The target is a VapC family toxin from a type II toxin-antitoxin system of Phascolarctobacterium.

Target sequence: MKLLLDTHILLWAITNDQELTETTKELILCADNDIYFSIISVWEVQLKHLAHPKALPIDGEQFASYCKDSGFKCLPLNCKPIFLLKKLRRKQESAPHKDPFDRLLICQALDENMLFITHDHLLNDYDVANVVSV

Starting binder, an 80-residue minibinder: GFTEEVLEFARRLFREVRGLDEDIKERLIKIVEEVVRAGGSAEEILRHVRAAAEGLPFNQKIKAERMAKKVREKIEELEA

The two are predicted to dock like this:
């Protein structure tokens, strides 16, 4: 399966963070899964590092390098995921989560026929079939 | 030949990977050599590498398993 990992899961995987669940570890280790990281996640890490370097001491360049060293595939960004944002709907109007990085990642995974693996169970509120919360 | 090409690829791949100890790299290379020389499958390579990586921190387990997956892809390429 082709799996796009959210930014937090990627950070936890490359830093051996205890926040990773056993389910997530099994998905990443499975040899039949192709693991991807998005340019959108590189952008998110760079911005968070610049804003809070003590809280996130890894910059976007280091993040991309560590992902590549782990054998994860880089997913570049084109315009199609951005255009899909207008079609991305929630199942319920009261859902609180509006992170632009998460919305773009979901759309990119849809465009590329990938499962989006996320630590954030609130993302199940989107009306899509490709979000898997772990 | 086929065996020599696979082993040369695997040696370069594991020796160049960052974030694995040198003794671990050499141990994993030896496992791949033994399986390939015995006529073992790509799936046997993955299984033996996974077993050898069992005690590693997770970020190093990923590297070991993903490099073994690249060796499988090379075998599949050469068999095509």

All structures and binding effects described here come from computer prediction, and none has been measured.

## Variant 1: N59E

Binder Asn59, in helix 4, packs against the target's loop residue Asn16. With glutamate in its place, predicted affinity decreases. Glu59 hydrogen-bonds to Asn16, but its binder neighbor Phe58 loses a backbone hydrogen bond to the same residue, possibly a poor trade. The starting design remains the incumbent.

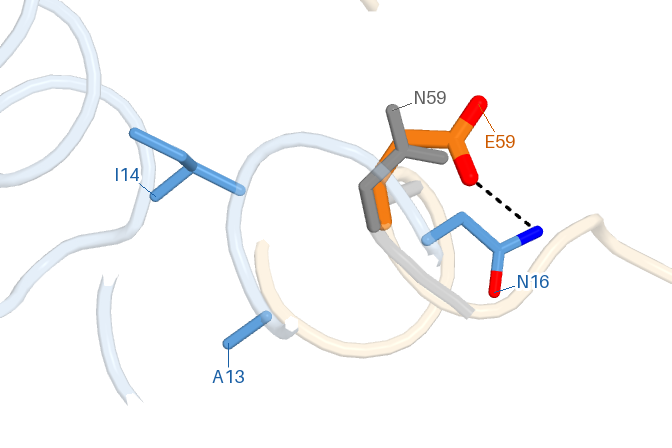
N59E near target Ala13, Ile14 and Asn16, with the old side chain in gray, the new one in orange and target residues in blue. In every panel, a dashed line is a polar contact in that particular model; the text follows the consensus of the predictions, so the two can differ.

## Variant 2: L7I

Leu7, in binder helix 1, has no lasting contact with the target. The isoleucine variant ranks better and becomes the incumbent. Ile7 makes no steady contact either, so the interface does not explain the gain.

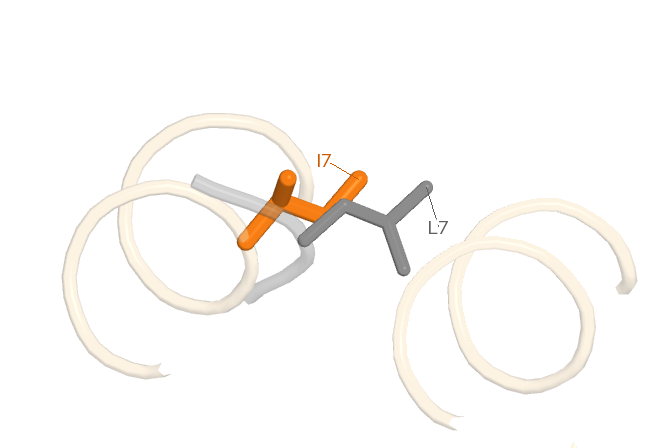
L7I, with no target residue near enough to show.

## Variant 3: R66T

From helix 4, binder Arg66 hydrogen-bonds to the backbone of target Ile28, Cys30 and Asn33 and rests against Ser70. Threonine here decreases predicted affinity. Thr66 bonds to the backbone of target Ser70 and touches Gly71, while binder Lys69 loses its salt bridge to target Asp34. Threonine is probably too short to replace arginine, which can reach several backbone carbonyls at once.

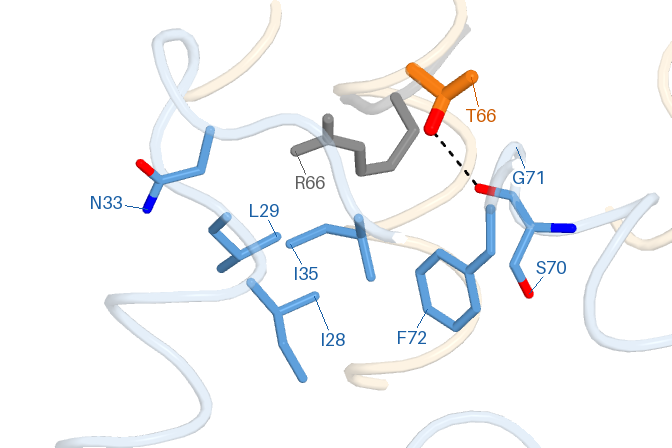
R66T among target Ile28, Asn33, Ser70 and Gly71.

## Variant 4: N59Y

This mutation puts tyrosine in place of binder Asn59, which in the incumbent lies against target Ile14 and Asn16. The variant ranks worse. Tyr59 keeps only the Asn16 contact, suggesting that a large ring fits this spot poorly.

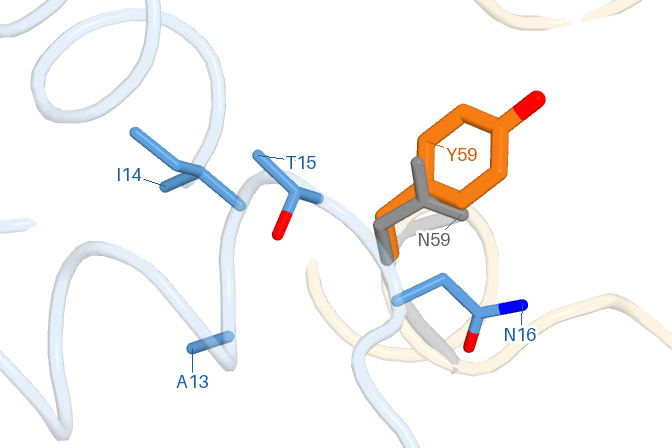
N59Y beside target Ile14, Thr15 and Asn16.

## Variant 5: K63A

Binder Lys63, in helix 4, packs against Asp69 on a target helix. Trimming it to alanine sharply decreases predicted affinity. Ala63 only grazes target Asp69 and Ser70. The lysine has no salt bridge to lose, but its long chain and its positive charge near an acidic residue may both help.

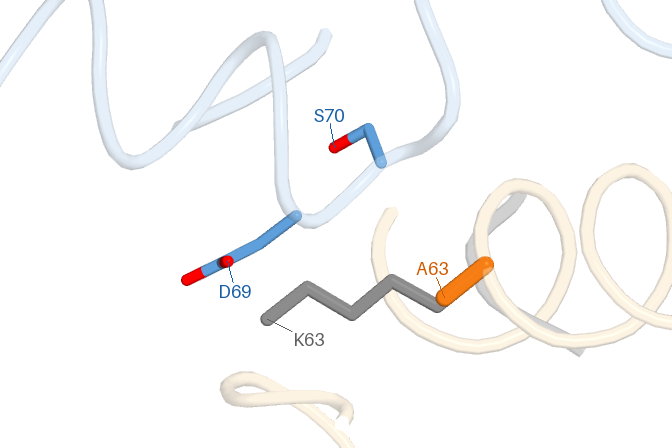
K63A opposite target Asp69 and Ser70.

## Variant 6: I31V, K63A, E65Y

Binder Ile31, in helix 2, makes no steady target contact, while Lys63 meets target Asp69 and binder Glu65, in helix 4, meets target Leu29. The triple mutant ranks worse. Val31 stays off the target, Ala63 again largely gives up Asp69, and Tyr65 retains Leu29. The drop is smaller than with K63A alone, so one or both added mutations may partly compensate.

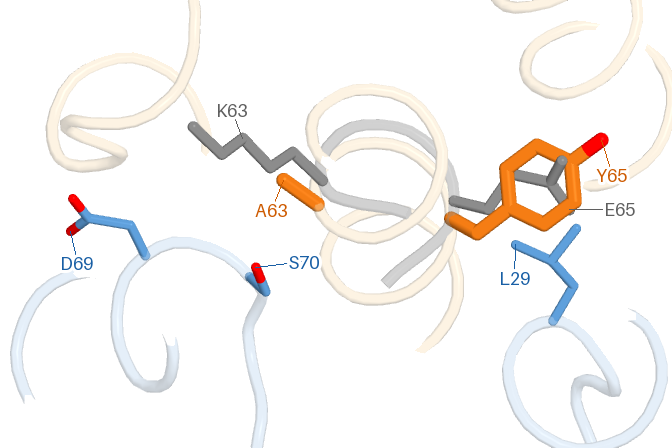
K63A and E65Y with target Leu29, Asp69 and Ser70.

## Variant 7: F58W

Binder Phe58, in helix 4, sits against target Leu20, Lys25, Ile28 and Leu29, and its backbone bonds to Asn16. Predicted affinity decreases with tryptophan. Trp58 keeps those four packing partners, but hydrogen-bonds to the backbone of target Ala13 and only packs on Asn16. Binder Ile62 also loses touch with Ala13, so the larger ring may crowd this mostly hydrophobic patch.

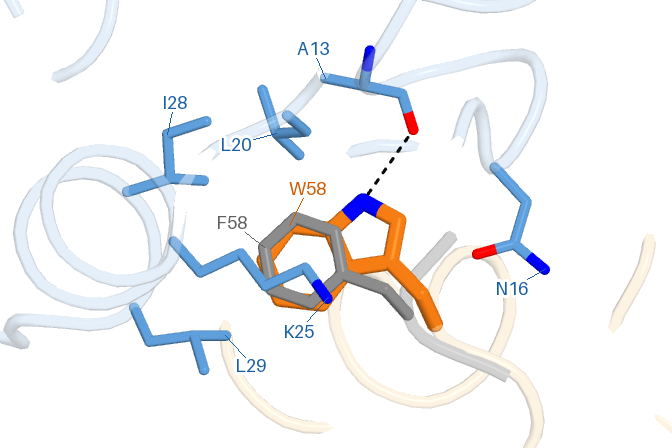
F58W among target Ala13, Asn16, Leu20, Lys25, Ile28 and Leu29.

## Variant 8: V17T, I62V, R72M

Binder Val17, in a loop, just brushes target Asp69. In binder helix 4, Ile62 packs against target Ala13, Ile28, Ser70 and Phe72, and Arg72 forms a salt bridge to target Asp32, touches Ala31 and bonds to its backbone. Together the mutations rank worse. Thr17 remains marginal, Val62 no longer reaches Ala13, and Met72 holds no steady contact. Either loss could account for the result.

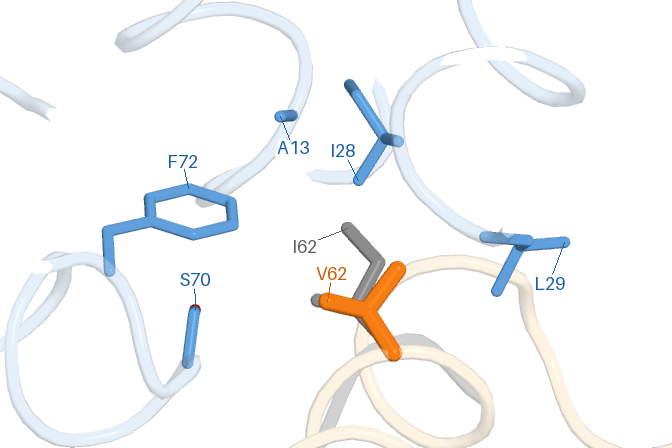
I62V with target Ala13, Ile28, Ser70 and Phe72.

## Variant 9: R50G, I62L, R66Q

Binder Arg50, in helix 3, hardly reaches target Leu29. It is mutated along with Ile62, which occupies the site between target Ala13 and Phe72, and Arg66, which bonds to the target backbone. This combination ranks far worse. Gly50 has no steady contact, Leu62 loses Ala13, and Gln66 merely touches target Gly71. Binder Arg18 also loses its salt bridge to target Asp69. The missing Arg66 bonds are a plausible cause, although glycine may also loosen helix 3.

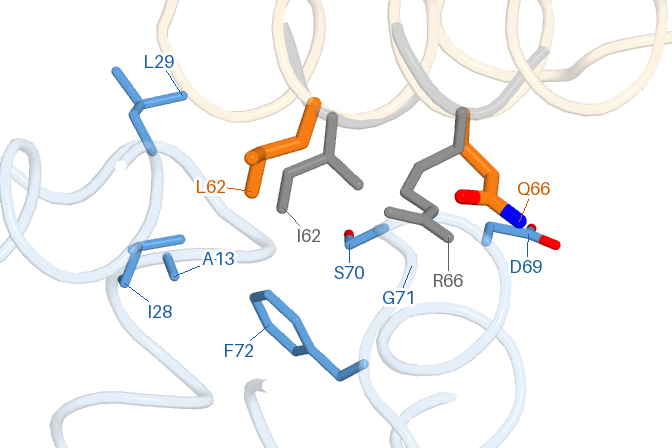
R66Q and I62L near target Ala13, Ile28, Ser70, Gly71 and Phe72, with the old binder overlaid on the new pose.

## Variant 10: I62M

Here the only mutation is at binder Ile62, which touches target Ala13, Ile28, Ser70 and Phe72. Methionine decreases predicted affinity. Met62 keeps all four partners, so lost contacts cannot explain the result. The stiffer, branched isoleucine may simply match the site's shape better.

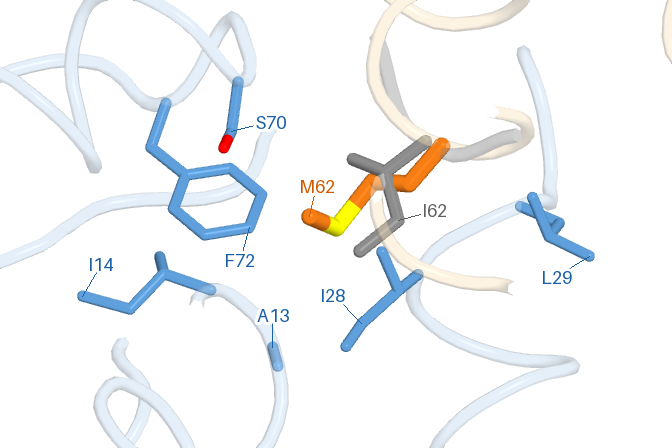
I62M surrounded by target Ala13, Ile28, Ser70 and Phe72.

## Variant 11: M67R

Binder Met67, in helix 4, only skims target Asp69, Ser70 and Gly71. Predicted affinity increases with arginine, and this variant takes over as the incumbent, keeping L7I. Arg67 hydrogen-bonds to the backbone of Asp69. Carbonyls at the end of a helix are often exposed, which likely makes this a good place for a long, positively charged donor.

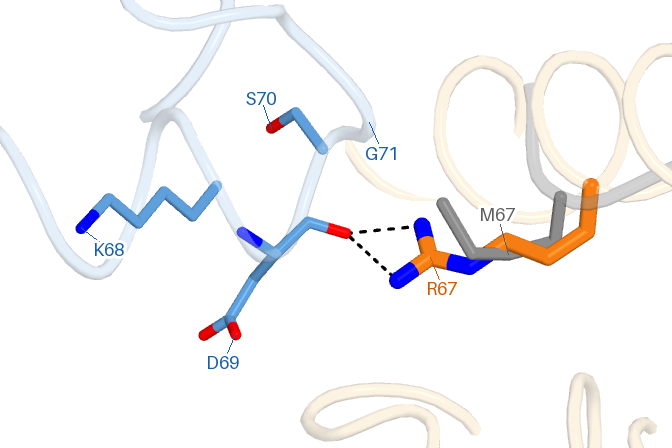
M67R next to target Lys68, Asp69, Ser70 and Gly71.

## Variant 12: N59S, Q60E, K70M

In the incumbent, binder Asn59 touches target Ile14 and Asn16 and bonds to the Ile14 backbone. Gln60 and Lys70, also in binder helix 4, have no lasting target contacts. The variant ranks better, and all three mutations carry forward. Ser59 stays against Ile14 and bonds to Asn16 through both its backbone and its side chain. Met70 picks up target Gly71, while Glu60 stays off the target. The new bonds and the added packing could each help, but their effects cannot be separated.

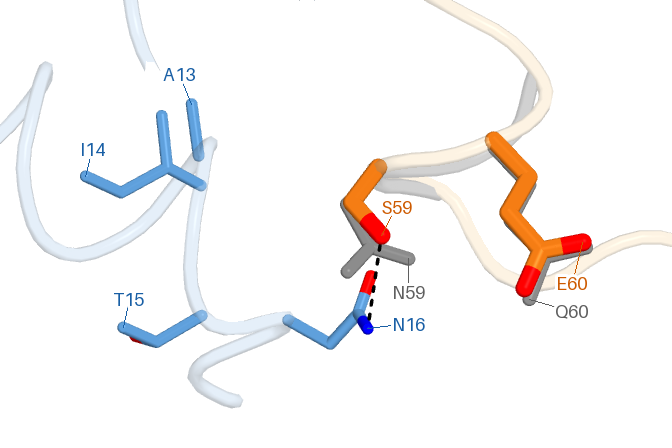
N59S and Q60E with target Ala13, Ile14, Thr15 and Asn16.

## Variant 13: R66E

This mutation reverses the charge of binder Arg66, the hydrogen-bond donor to the backbone of target Ile28, Cys30 and Asn33. Predicted affinity decreases steeply. The variant has no reliable docked position, so its contacts cannot be read. Glutamate cannot donate these bonds and would probably be repelled by the carbonyl oxygens.

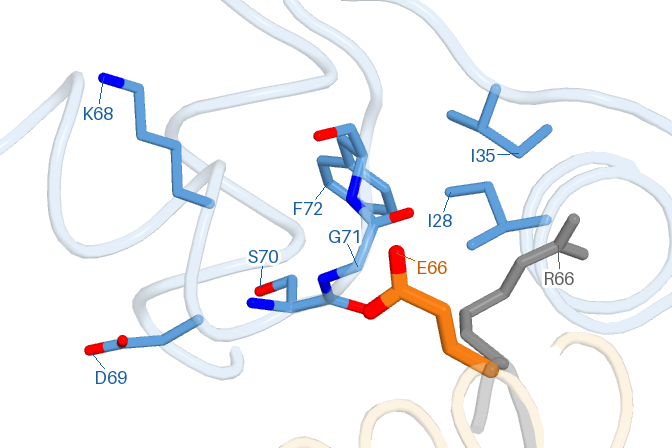
R66E near target Ile28, Ile35, Ser70 and Phe72, with the variant overlaid on the earlier design's pose.

## Variant 14: I62S

Serine replaces binder Ile62, which nestles among target Ala13, Ile28, Ser70 and Phe72. The result ranks worse. Ser62 gains a hydrogen bond to the backbone of Ser70 but gives up all of that packing. The polar bond apparently does not make up for leaving a largely hydrophobic site underfilled.

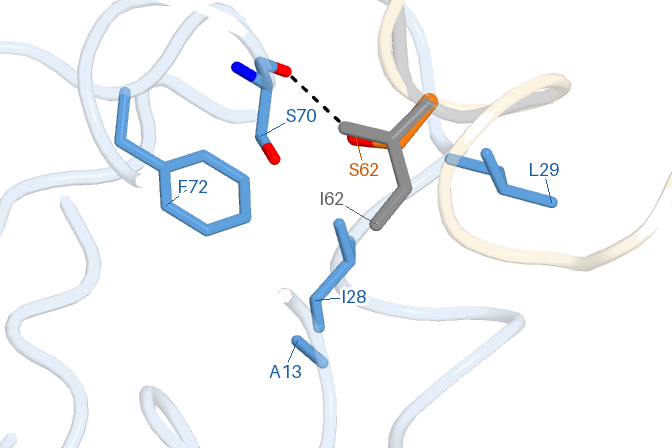
I62S facing target Ala13, Ile28, Ser70 and Phe72.

## Variant 15: K69L

Binder Lys69, in helix 4, touches target Ala31, bonds to its backbone and forms a salt bridge with Asp34. With leucine, predicted affinity decreases. Leu69 keeps only the packing on Ala31, and binder Arg72 loses its own salt bridge to target Asp32. This acidic stretch seems to need charged partners more than a hydrophobic one.

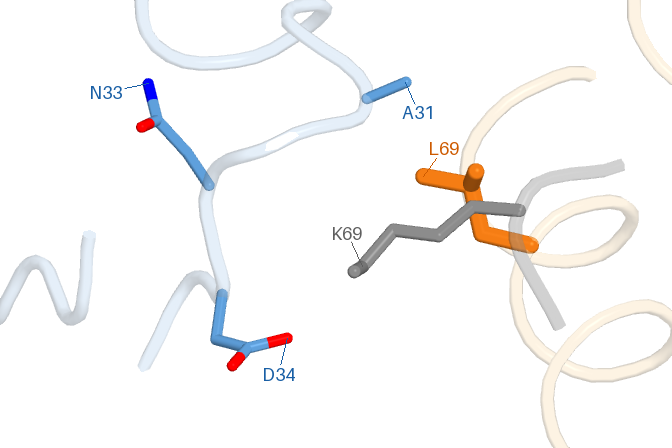
K69L beside target Ala31, Asn33 and Asp34.

## Variant 16: F58L, K61R, K63R

In binder helix 4, Phe58 covers target Leu20, Lys25, Ile28 and Leu29, Lys61 lightly touches Leu29, and Lys63 lies against target Asp69. Mutating all three gives a design that ranks far worse. The arginines have much the same contacts as the lysines. Leu58 keeps the backbone bond to target Asn16 but packs only on Lys25. Lost hydrophobic coverage is the likeliest cause, though F58L is not tested alone.

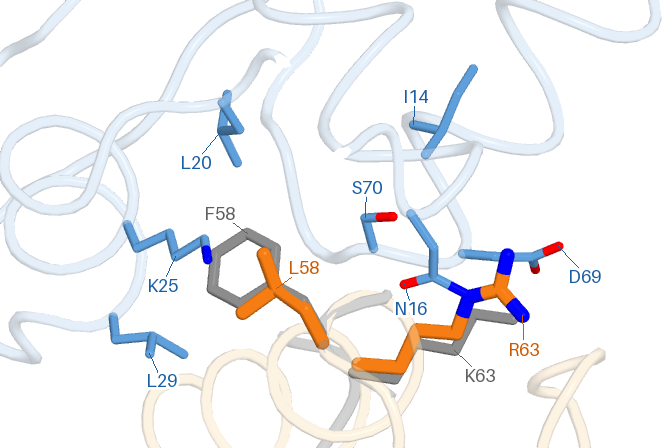
F58L and K63R with target Asn16, Leu20, Lys25, Leu29 and Asp69.

## Variant 17: R72Y

Binder Arg72 pairs with target Asp32, and both touches Ala31 and bonds to its backbone. Tyrosine brings a large decrease in predicted affinity. Tyr72 makes no steady contact, and binder Leu46, in helix 3, also comes away from Ala31. A neutral ring appears unable to hold this target loop as arginine does.

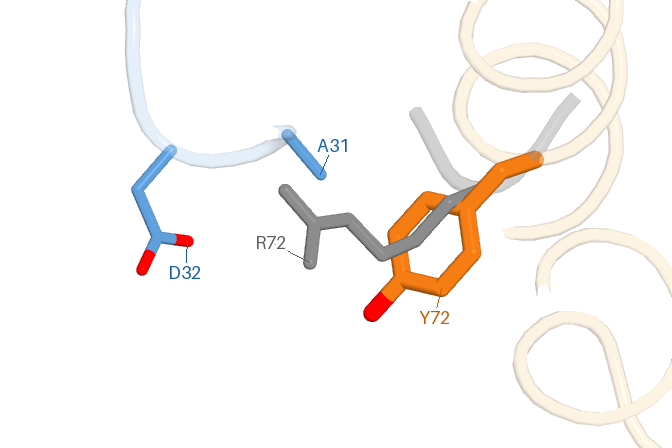
R72Y near target Ala31 and Asp32.

## Variant 18: R72E

The same binder Arg72, the partner of target Ala31 and Asp32, now becomes glutamate. This variant ranks far worse. Glu72 has no lasting contact, and binder Leu46 again loses Ala31. Repulsion from Asp32 may contribute, but neutral tyrosine also fares badly, so losing arginine's interactions is probably the main cost.

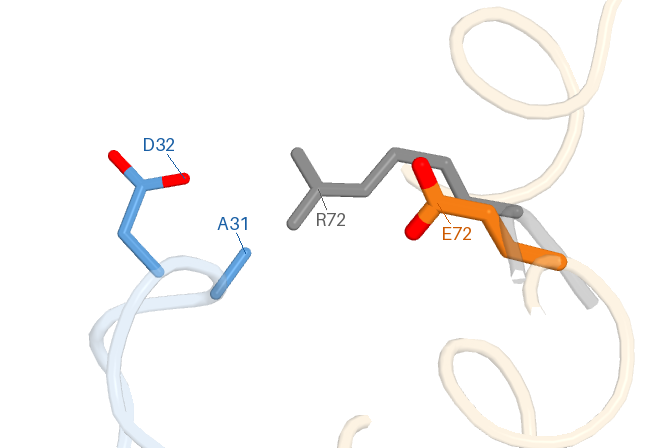
R72E near target Ala31 and Asp32.

## Variant 19: S59L, E65R, R67A

Binder Ser59 touches target Ile14 and bonds to Asn16, binder Glu65 lies against target Leu29, and binder Arg67 bonds to the backbone of target Asp69. With all three mutated, predicted affinity decreases sharply. Arg65 retains Leu29, but Leu59 keeps only Ile14 and Ala67 has no steady contact. Binder Phe58 also loses its bond to Asn16 and its packing on Ile28. Hydrogen bonds lost in two separate places may share the blame.

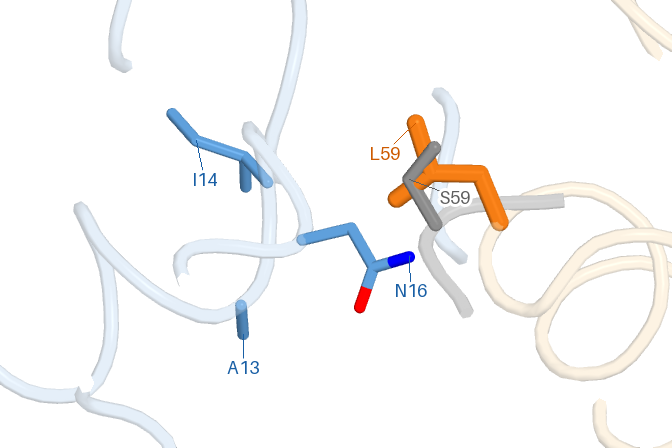
S59L beside target Ala13, Ile14 and Asn16.

## The final design

The best design is variant 12, which carries L7I, N59S, Q60E, M67R and K70M. It ranks far better than the starting design, and its interface is predicted with confidence.

Final sequence: GFTEEVIEFARRLFREVRGLDEDIKERLIKIVEEVVRAGGSAEEILRHVRAAAEGLPFSEKIKAERRAKMVREKIEELEA

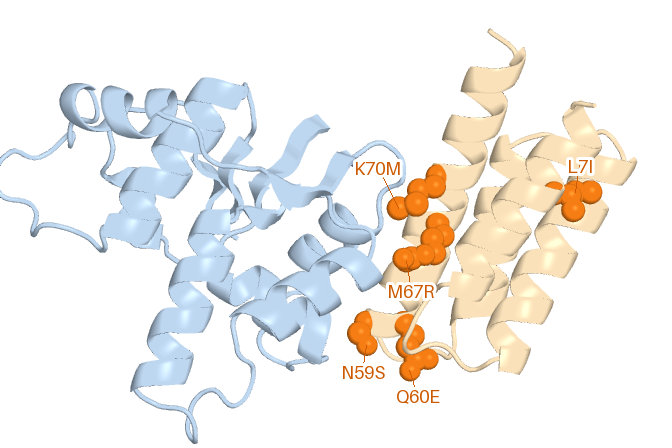
The final complex, with the target in pale blue, the binder in pale orange and side chains that differ from the start as orange spheres.

## What the predictions favor

Binder helix 4 carries most of the interface, and its hydrophobic contacts seem to depend on close fit. The predictions favor phenylalanine at binder position 58, against target Leu20, Lys25, Ile28 and Leu29, and isoleucine at 62, among target Ala13, Ile28, Ser70 and Phe72. Every variant that replaces either residue ranks worse, even when the new side chain is also hydrophobic.

Around these, the target appears to want long, positively charged side chains. Binder Arg66 bonds to the backbone of target Ile28, Cys30 and Asn33. Binder Lys63 and Arg67 meet target Asp69, while binder Lys69 and Arg72 pair with target Asp34 and Asp32, respectively. Short, neutral or acidic replacements are best avoided at these positions, above all at 63, 66 and 72, where single mutations can cause large predicted losses.

At binder position 59, a small polar residue next to target Asn16 looks preferable to glutamate, tyrosine or leucine. The evidence for Ser59, as for Glu60 and Met70, comes only from mutations made together. Binder Ile7 is favored too, although it has no steady contact with the target.